User: What surface does this nanobody cover on its target, the ATP synthase F1 epsilon subunit from Bacteroidota?

Advisor: It covers several strands and nearby loops, where hydrophobic side chains lie beside glutamates. All structures and binding outcomes here are computed predictions, not measurements.

User: These are the sequences, each numbered sequentially rather than by an antibody scheme.

Target: MLLEIISPDKIIYSGEVTLVQLPGTKSSFEILKNHAHIISTLKKGTIRLIETGGTEKTFPVDGGLVENENNKIVVLTGGF

Starting nanobody: EVQLVESGGGLVQAGGSLRLSCVASGIDIEGKMFAWYRQPPGNERDWVATIALGQTMYADSVKGRFTVSRDNAKNTLYLQMNSLEPEDTATYYCWDLFRKIWGQGTLVTVSS

The two are predicted to dock like this:
């Protein structure tokens, strides 16, 4: 899967990942390969991801939105 | 094939209002991530506003003056620009954030 974490004016992260865990407004959830199309709101929390090579990374977010379609994930954060 | 076509640009006096349209084809815009950018003459492209789901975000320079919205039935995004200033003079672009598709742009000129 391709993950991008962006703000309105910059790219915060871009990489190939096998898992993304997101702080959804109702509950934390994960996106894996071939996940159905989703667009959802995020609350303040931490994004956790595993890169294709197995490296784990975390990014703090102050809220935002996520769209996932066709193994591509875009997280929009900042400006909230 | 996804395409974005902006319209509604033109010449307007300072303090005036203008509404830009962005008609999408090849994609249903409902809920999806879109933005407006502008490129002042001789300058870089600057972020203006974003709409995703029911949420909107604005650059500080346009807060309170500009409103982004969508009409899902017409598959069209709007940028309502009020209290226009000469500094708002730019080519305005519609941008699909997820698919990274630009429109062709529409020129807005604000005269003093």
């Amino acid at each position: 899967m391709l993950l991008e974490i962006i703000s309105p004016d910059k790219i915060i992260y871009s990489g190939e990942v096998t898992l993304v865990q997101l702080p959804g407004t109702k509950s934390s959830f994960e996106i894996l390969k071939n996940h159905a199309h989703i667009i959802s709101t995020l609350k303040k929390g931490t994004i956790r991801l595993i890169e294709t090579g197995g490296t784990e990374k975390t990014f703090p977010v102050d809220g935002g939105l996520v769209e996932n379609e066709n193994n591509k994930i875009v997280v929009l954060t900042g400006g909230f | 094939e996804v395409q974005l076509v902006e319209s509604g640009g033109g010449l307007v006096q300072a303090g005036g209002s203008l509404r830009l349209s962005c008609v999408a084809s090849g994609i249903d815009i409902e809920g999806k991530m879109f933005a407006w950018y502008r490129q002042p003459p001789g300058n870089e492209r600057d972020w203006v506003a974003t709409i995703a789901l029911g949420q909107t975000m604005y650059a500080d320079s346009v807060k309170g003056r500009f409103t982004v919205s969508r009409d899902n039935a017409k598959n069209t995004l709007y940028l309502q620009m009020n209290s226009l200033e000469p500094e708002d003079t730019a080519t305005y672009y519609c941008w699909d954030l997820f698919r990274k598709i630009w429109g062709q742009g529409t020129l807005v000129t604000v005269s003093s």

Each trial alters the parent, the best design so far. Would I regret ordering Gln55Ile with Phe98Trp?

Advisor: Probably; predicted binding is far worse. In the parent, CDR2's Gln55 touches target Phe80, while CDR3's Phe98 lies against target Glu67, Asn68, Glu69, Lys72 and Val74. The variant has no reliable pose. Tryptophan may be too bulky, but either substitution could be responsible.

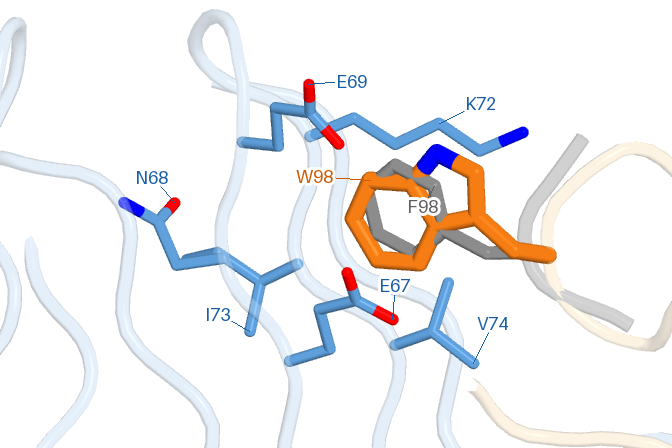
Phe98Trp near target Glu67, Glu69 and Val74, with the old side chain gray, the new one orange and target residues blue. Each close-up shows one of several predicted models, with close polar atoms joined by dashes; the description keeps to bonds found in a majority of the models.

User: Does Ala52Leu with Phe98Asn give the target a stronger partner?

Advisor: No, a far weaker one is predicted, with no dependable placement. Leucine may crowd target Leu65, where CDR2's small Ala52 rests, and asparagine gives up Phe98's hydrophobic surface.

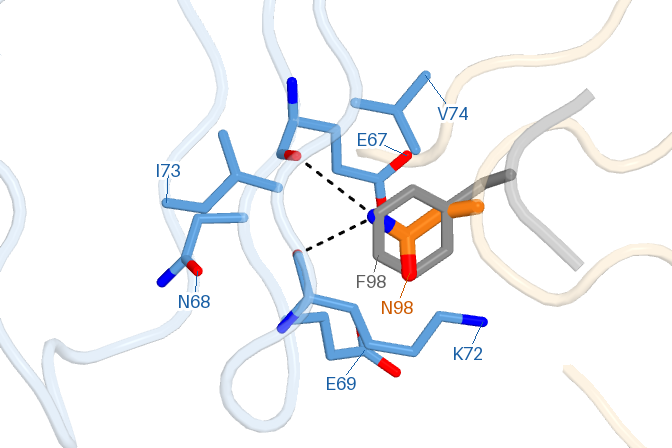
Phe98Asn near target Glu67, Lys72 and Val74.

User: Does Met33Ile with Ala52Met improve or worsen binding?

Advisor: It greatly worsens predicted binding, leaving the pose uncertain. CDR1's Met33 spans target Leu65, Val66, Glu67 and Leu76. Branched isoleucine may lack that reach, or methionine may overfill Ala52's space.

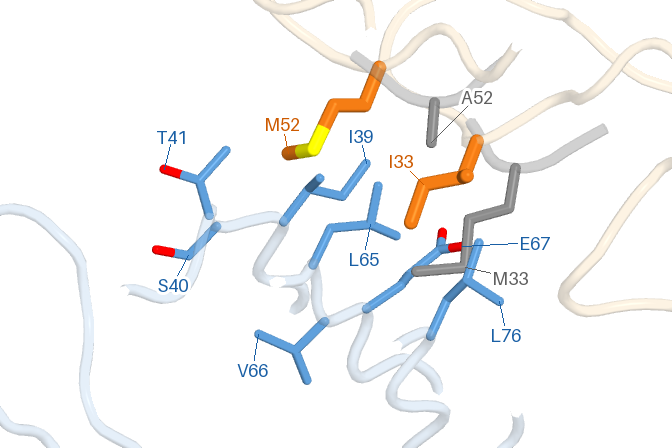
Met33Ile and Ala52Met around target Leu65, Val66 and Leu76.

User: Is Gly31Asn with Leu53Pro an improvement?

Advisor: No, a large predicted regression, without a convincing pose. CDR1's Gly31 only grazes target Ile39, but CDR2's Leu53 covers target Ile39, Ser40 and Leu65. Adding proline or removing glycine could distort either loop.

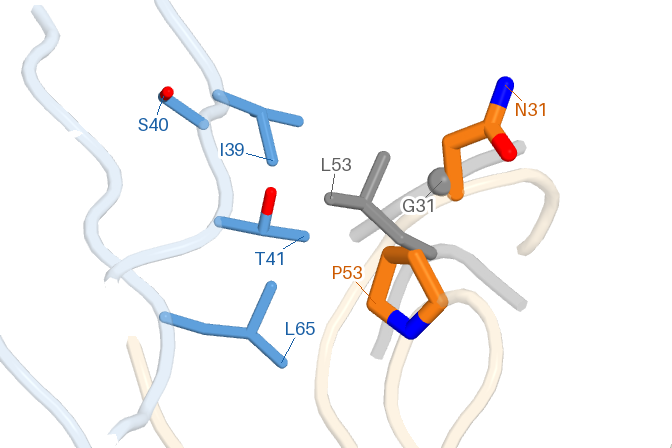
Gly31Asn and Leu53Pro near target Ile39, Ser40 and Leu65.

User: Does Leu53Ile with Leu97Gly weaken or strengthen the grip?

Advisor: It sharply weakens the modelled grip, and no trustworthy pose emerges. Isoleucine changes the shape facing target Ile39. Leu97 only brushes target Ile6 and Leu76, but glycine there might loosen CDR3.

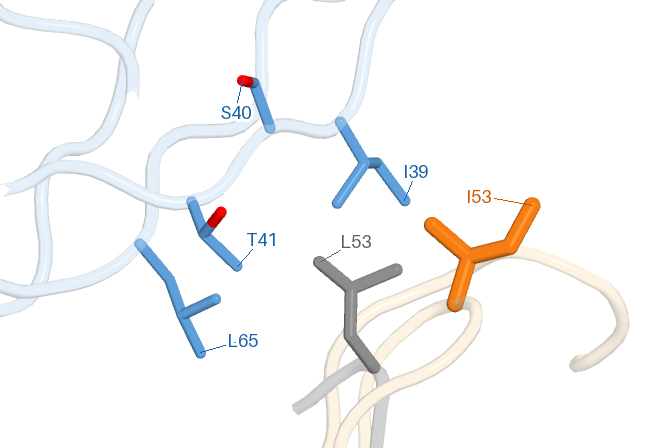
Leu53Ile beside target Ile39, Ser40 and Leu65.

User: Sort Gly31Thr with Leu53Lys: stronger binder, weaker binder or no change.

Advisor: Weaker, as predicted. Thr31 skims target His37, Ile39 and Glu67, while Lys53 keeps none of leucine's steady contacts. A charge probably suits that largely hydrophobic patch poorly. Binder Met57 also leaves target Leu76 and Gly79, despite added framework contacts.

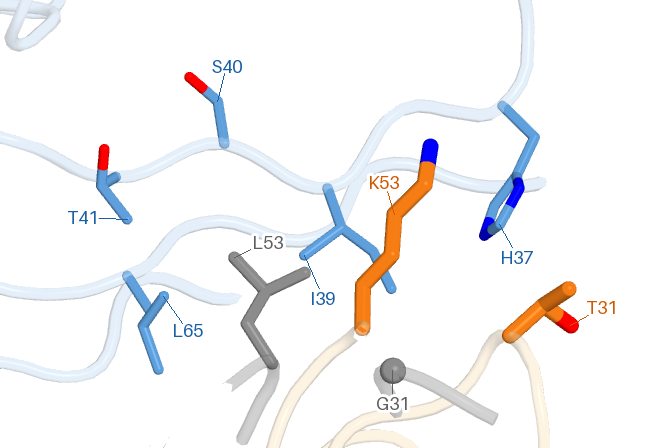
Gly31Thr and Leu53Lys near target His37, Ile39 and Leu65.

User: Would I regret ordering Lys32Arg?

Advisor: No, predicted binding improves, making this the parent. CDR1's Lys32 hardly reaches target Ile39 and Glu67, whereas arginine forms salt bridges with target Glu67 and Glu69. Its broad charged tip seems suited to spanning both, although binder Arg99 loses its bridge to Glu67.

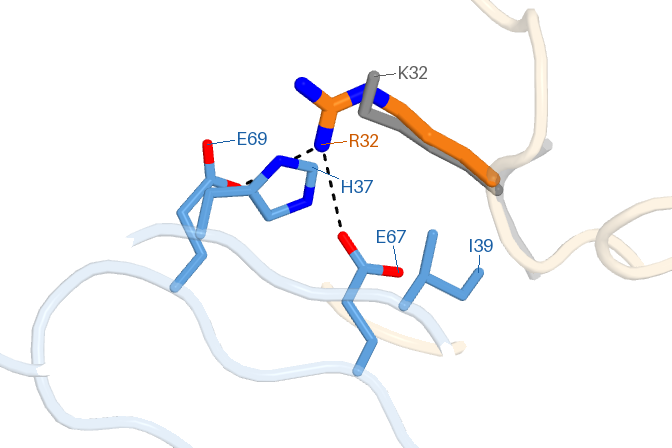
Lys32Arg beside target Glu67 and Glu69.

User: Does Lys100Gln make a stronger partner than the parent?

Advisor: No, it is expected to be weaker. CDR3's Lys100 has a salt bridge to target Glu4, which neutral glutamine scarcely reaches here. Binder Met33 also trades target Leu65 and Val66 for Val74. Both losses may matter.

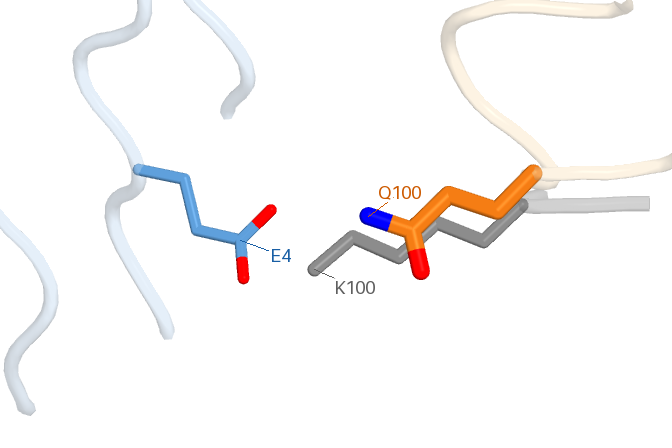
Lys100Gln beside target Glu4.

User: Does Leu53Phe with Phe98Tyr help or hurt binding?

Advisor: It hurts predicted binding badly, with no credible pose. One substitution puts a ring where leucine meets target Ile39, and the other adds a hydroxyl to the ring beside target Val74. Either might crowd the interface.

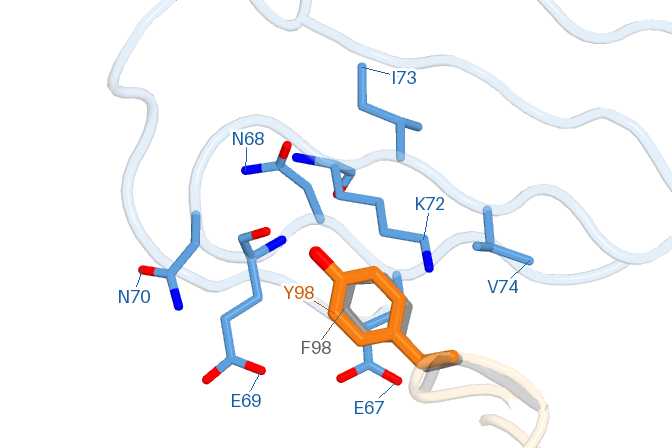
Phe98Tyr overlaid on the parent's pose, near target Glu67, Lys72 and Val74.

User: Does Leu97Ile with Phe98Leu represent an improvement?

Advisor: Yes, a predicted improvement, and both carry forward. Ile97 touches target Leu76, as Leu97 does in this parent. Leu98 keeps the ring's neighbours and adds target Ile73, though the backbone hydrogen bond to target Lys72 drops out.

Binder Arg32 gains a hydrogen bond to target His37 and contact with Ile39. Binder Met33 gains a backbone hydrogen bond to target Glu67 but leaves Leu65 and Val66. The binder may seat better, though neither substitution can be credited alone.

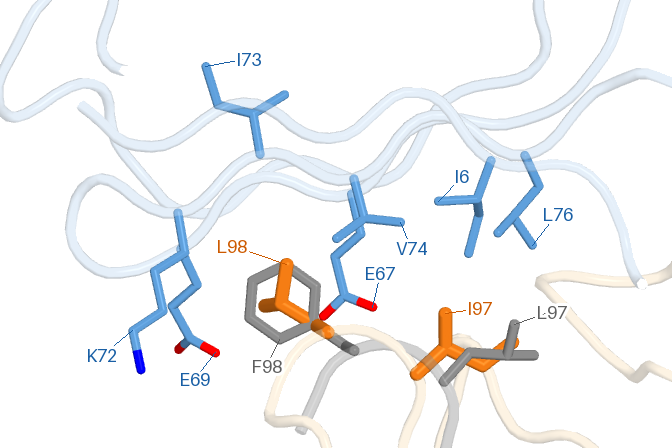
Leu97Ile and Phe98Leu among target Lys72, Ile73, Val74 and Leu76.

User: Does Met57Gln with Lys100Gln loosen or tighten the grip?

Advisor: It tightens the predicted grip, and this becomes the parent. CDR2's Gln57 keeps methionine's contact with target Phe80 but not Leu65. Gln100 replaces the salt bridge to target Glu4 with a hydrogen bond. Binder Met33 regains target Leu65 and Val66, and binder Trp95 meets target Ile6.

Lys100Gln alone lowers predicted binding in an earlier parent, so its effect may depend on its surroundings, or Met57Gln may outweigh it.

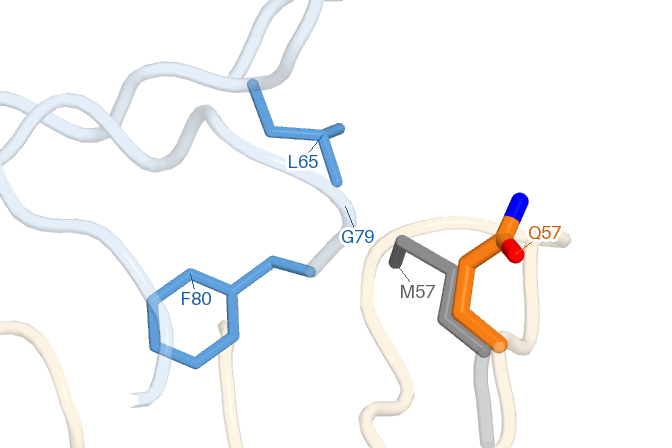
Met57Gln near target Leu65, Gly79 and Phe80.

User: Which bin takes Met33Leu with Thr50His: stronger, weaker or unchanged?

Advisor: Much weaker, by prediction. Leu33 loses methionine's contacts with target Val66 and Val74. In CDR2, His50 adds target Leu76 to threonine's contact with Phe80. Binder Trp95 leaves target Ile6, and binder Leu98 loses the backbone bond to target Lys72 that this parent has recovered. Shorter reach at 33 or extra bulk at 50 could explain it.

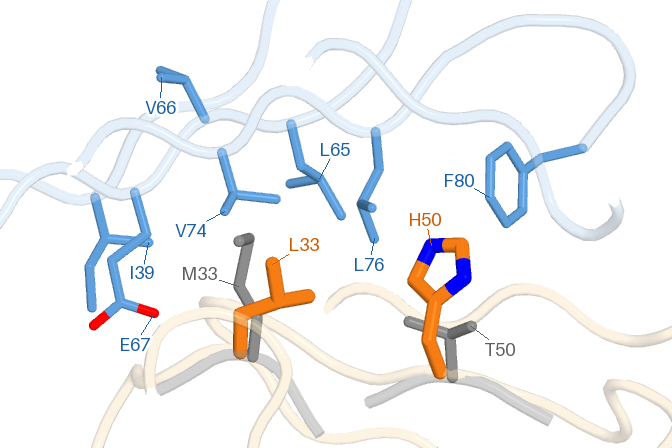
Met33Leu and Thr50His near target Val66, Val74, Leu76 and Phe80.

User: Is Gln55Tyr an order I'd regret?

Advisor: Probably; computed binding falls steeply. Gln55 here lightly touches target Thr41 and Leu65. Tyrosine settles against Thr41, but binder Trp47 and Thr50 both lose target Phe80. The ring apparently gains one contact at the expense of neighbouring packing.

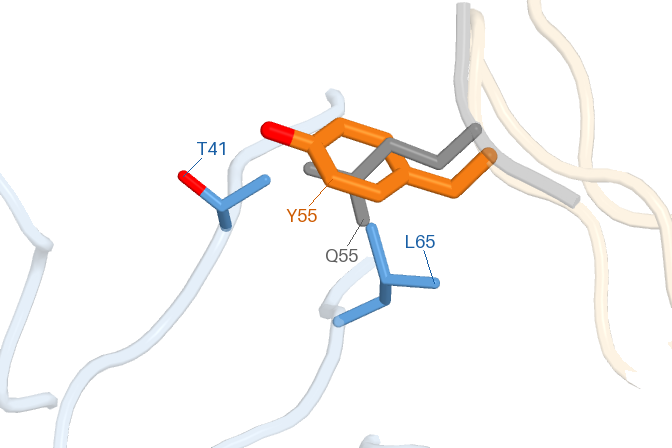
Gln55Tyr beside target Thr41 and Leu65.

User: Does Ile97Gln with Arg99Gln offer a stronger partner?

Advisor: No, the prediction is a far weaker one. Position 97 turns polar and shifts from target Leu76 to Ile6, while Gln99 cannot keep arginine's salt bridge to target Glu69. Binder Arg32 also loses target His37 and Ile39, suggesting the disturbance spreads beyond CDR3.

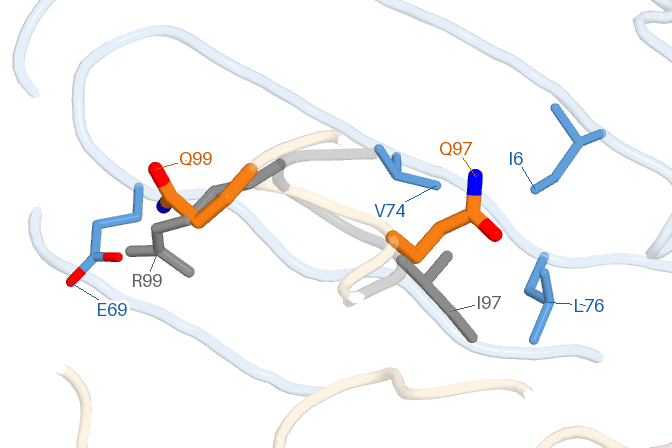
Ile97Gln and Arg99Gln near target Ile6, Glu69 and Leu76.

User: Does Arg32Lys improve or worsen binding?

Advisor: It worsens predicted binding. Lysine still touches target Ile39 and Glu67 but loses both salt bridges and the hydrogen bond to target His37. Binder Arg99 picks up Glu67, apparently without compensating. Since the charge is unchanged, arginine's reach and extra hydrogen-bond donors probably matter.

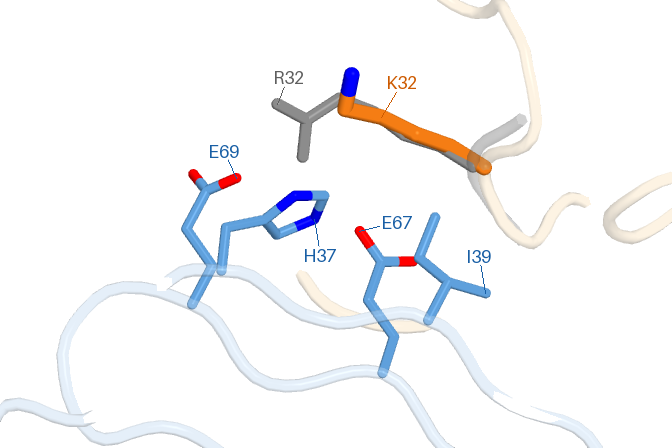
Arg32Lys among target His37, Ile39, Glu67 and Glu69.

User: Is Ala52Pro with Leu53Gly an improvement?

Advisor: No, a large predicted regression, with the placement unresolved. Proline constrains the backbone beside target Leu65, and glycine removes the side chain covering target Ile39 and Ser40. Either could unsettle CDR2.

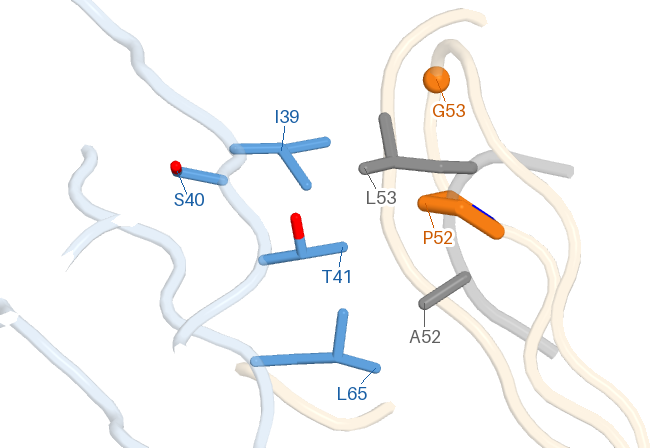
Ala52Pro and Leu53Gly near target Ile39, Ser40 and Leu65.

User: Which design comes out best?

Advisor: The one carrying Lys32Arg, Met57Gln, Leu97Ile, Phe98Leu and Lys100Gln. Its interface is confidently modelled, and it is predicted to bind far better than the start.

Best design: EVQLVESGGGLVQAGGSLRLSCVASGIDIEGRMFAWYRQPPGNERDWVATIALGQTQYADSVKGRFTVSRDNAKNTLYLQMNSLEPEDTATYYCWDILRQIWGQGTLVTVSS

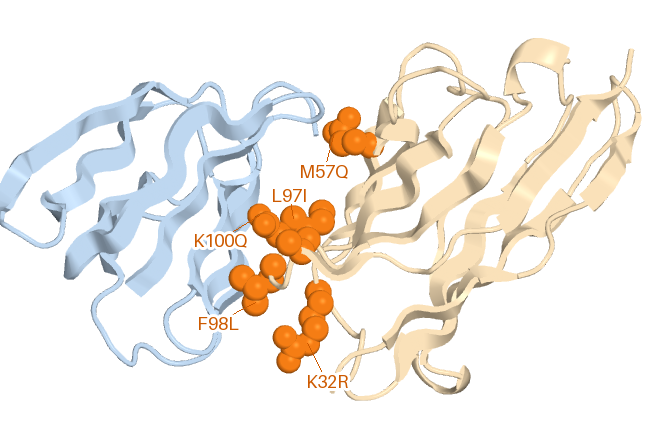
The final complex, with the target pale blue, the binder pale orange and side chains that differ from the start as orange spheres.

User: What does this target want from a binder?

Advisor: The predictions favor positive charge facing target Glu67 and Glu69, most clearly from binder Arg32, with Arg99 alongside. They favor hydrophobic coverage next to it: flexible Met33 across the target's Leu65 strand, Ile97 on Leu76, Leu98 by Val74, small Ala52 on Leu65 and Leu53 on Ile39.

Binder Tyr37 hydrogen bonds to the backbone of target Pro8, while binder Trp47, Thr50 and Gln57 meet target Phe80. Binder position 100 appears to need a polar link to target Glu4, though not necessarily a charged one.

The predictions argue against lysine at binder position 32 and tyrosine at 55. Replacing binder Met33, Ala52 or Leu53, or enlarging the ring at 98, also looks risky, but that evidence comes entirely from paired substitutions.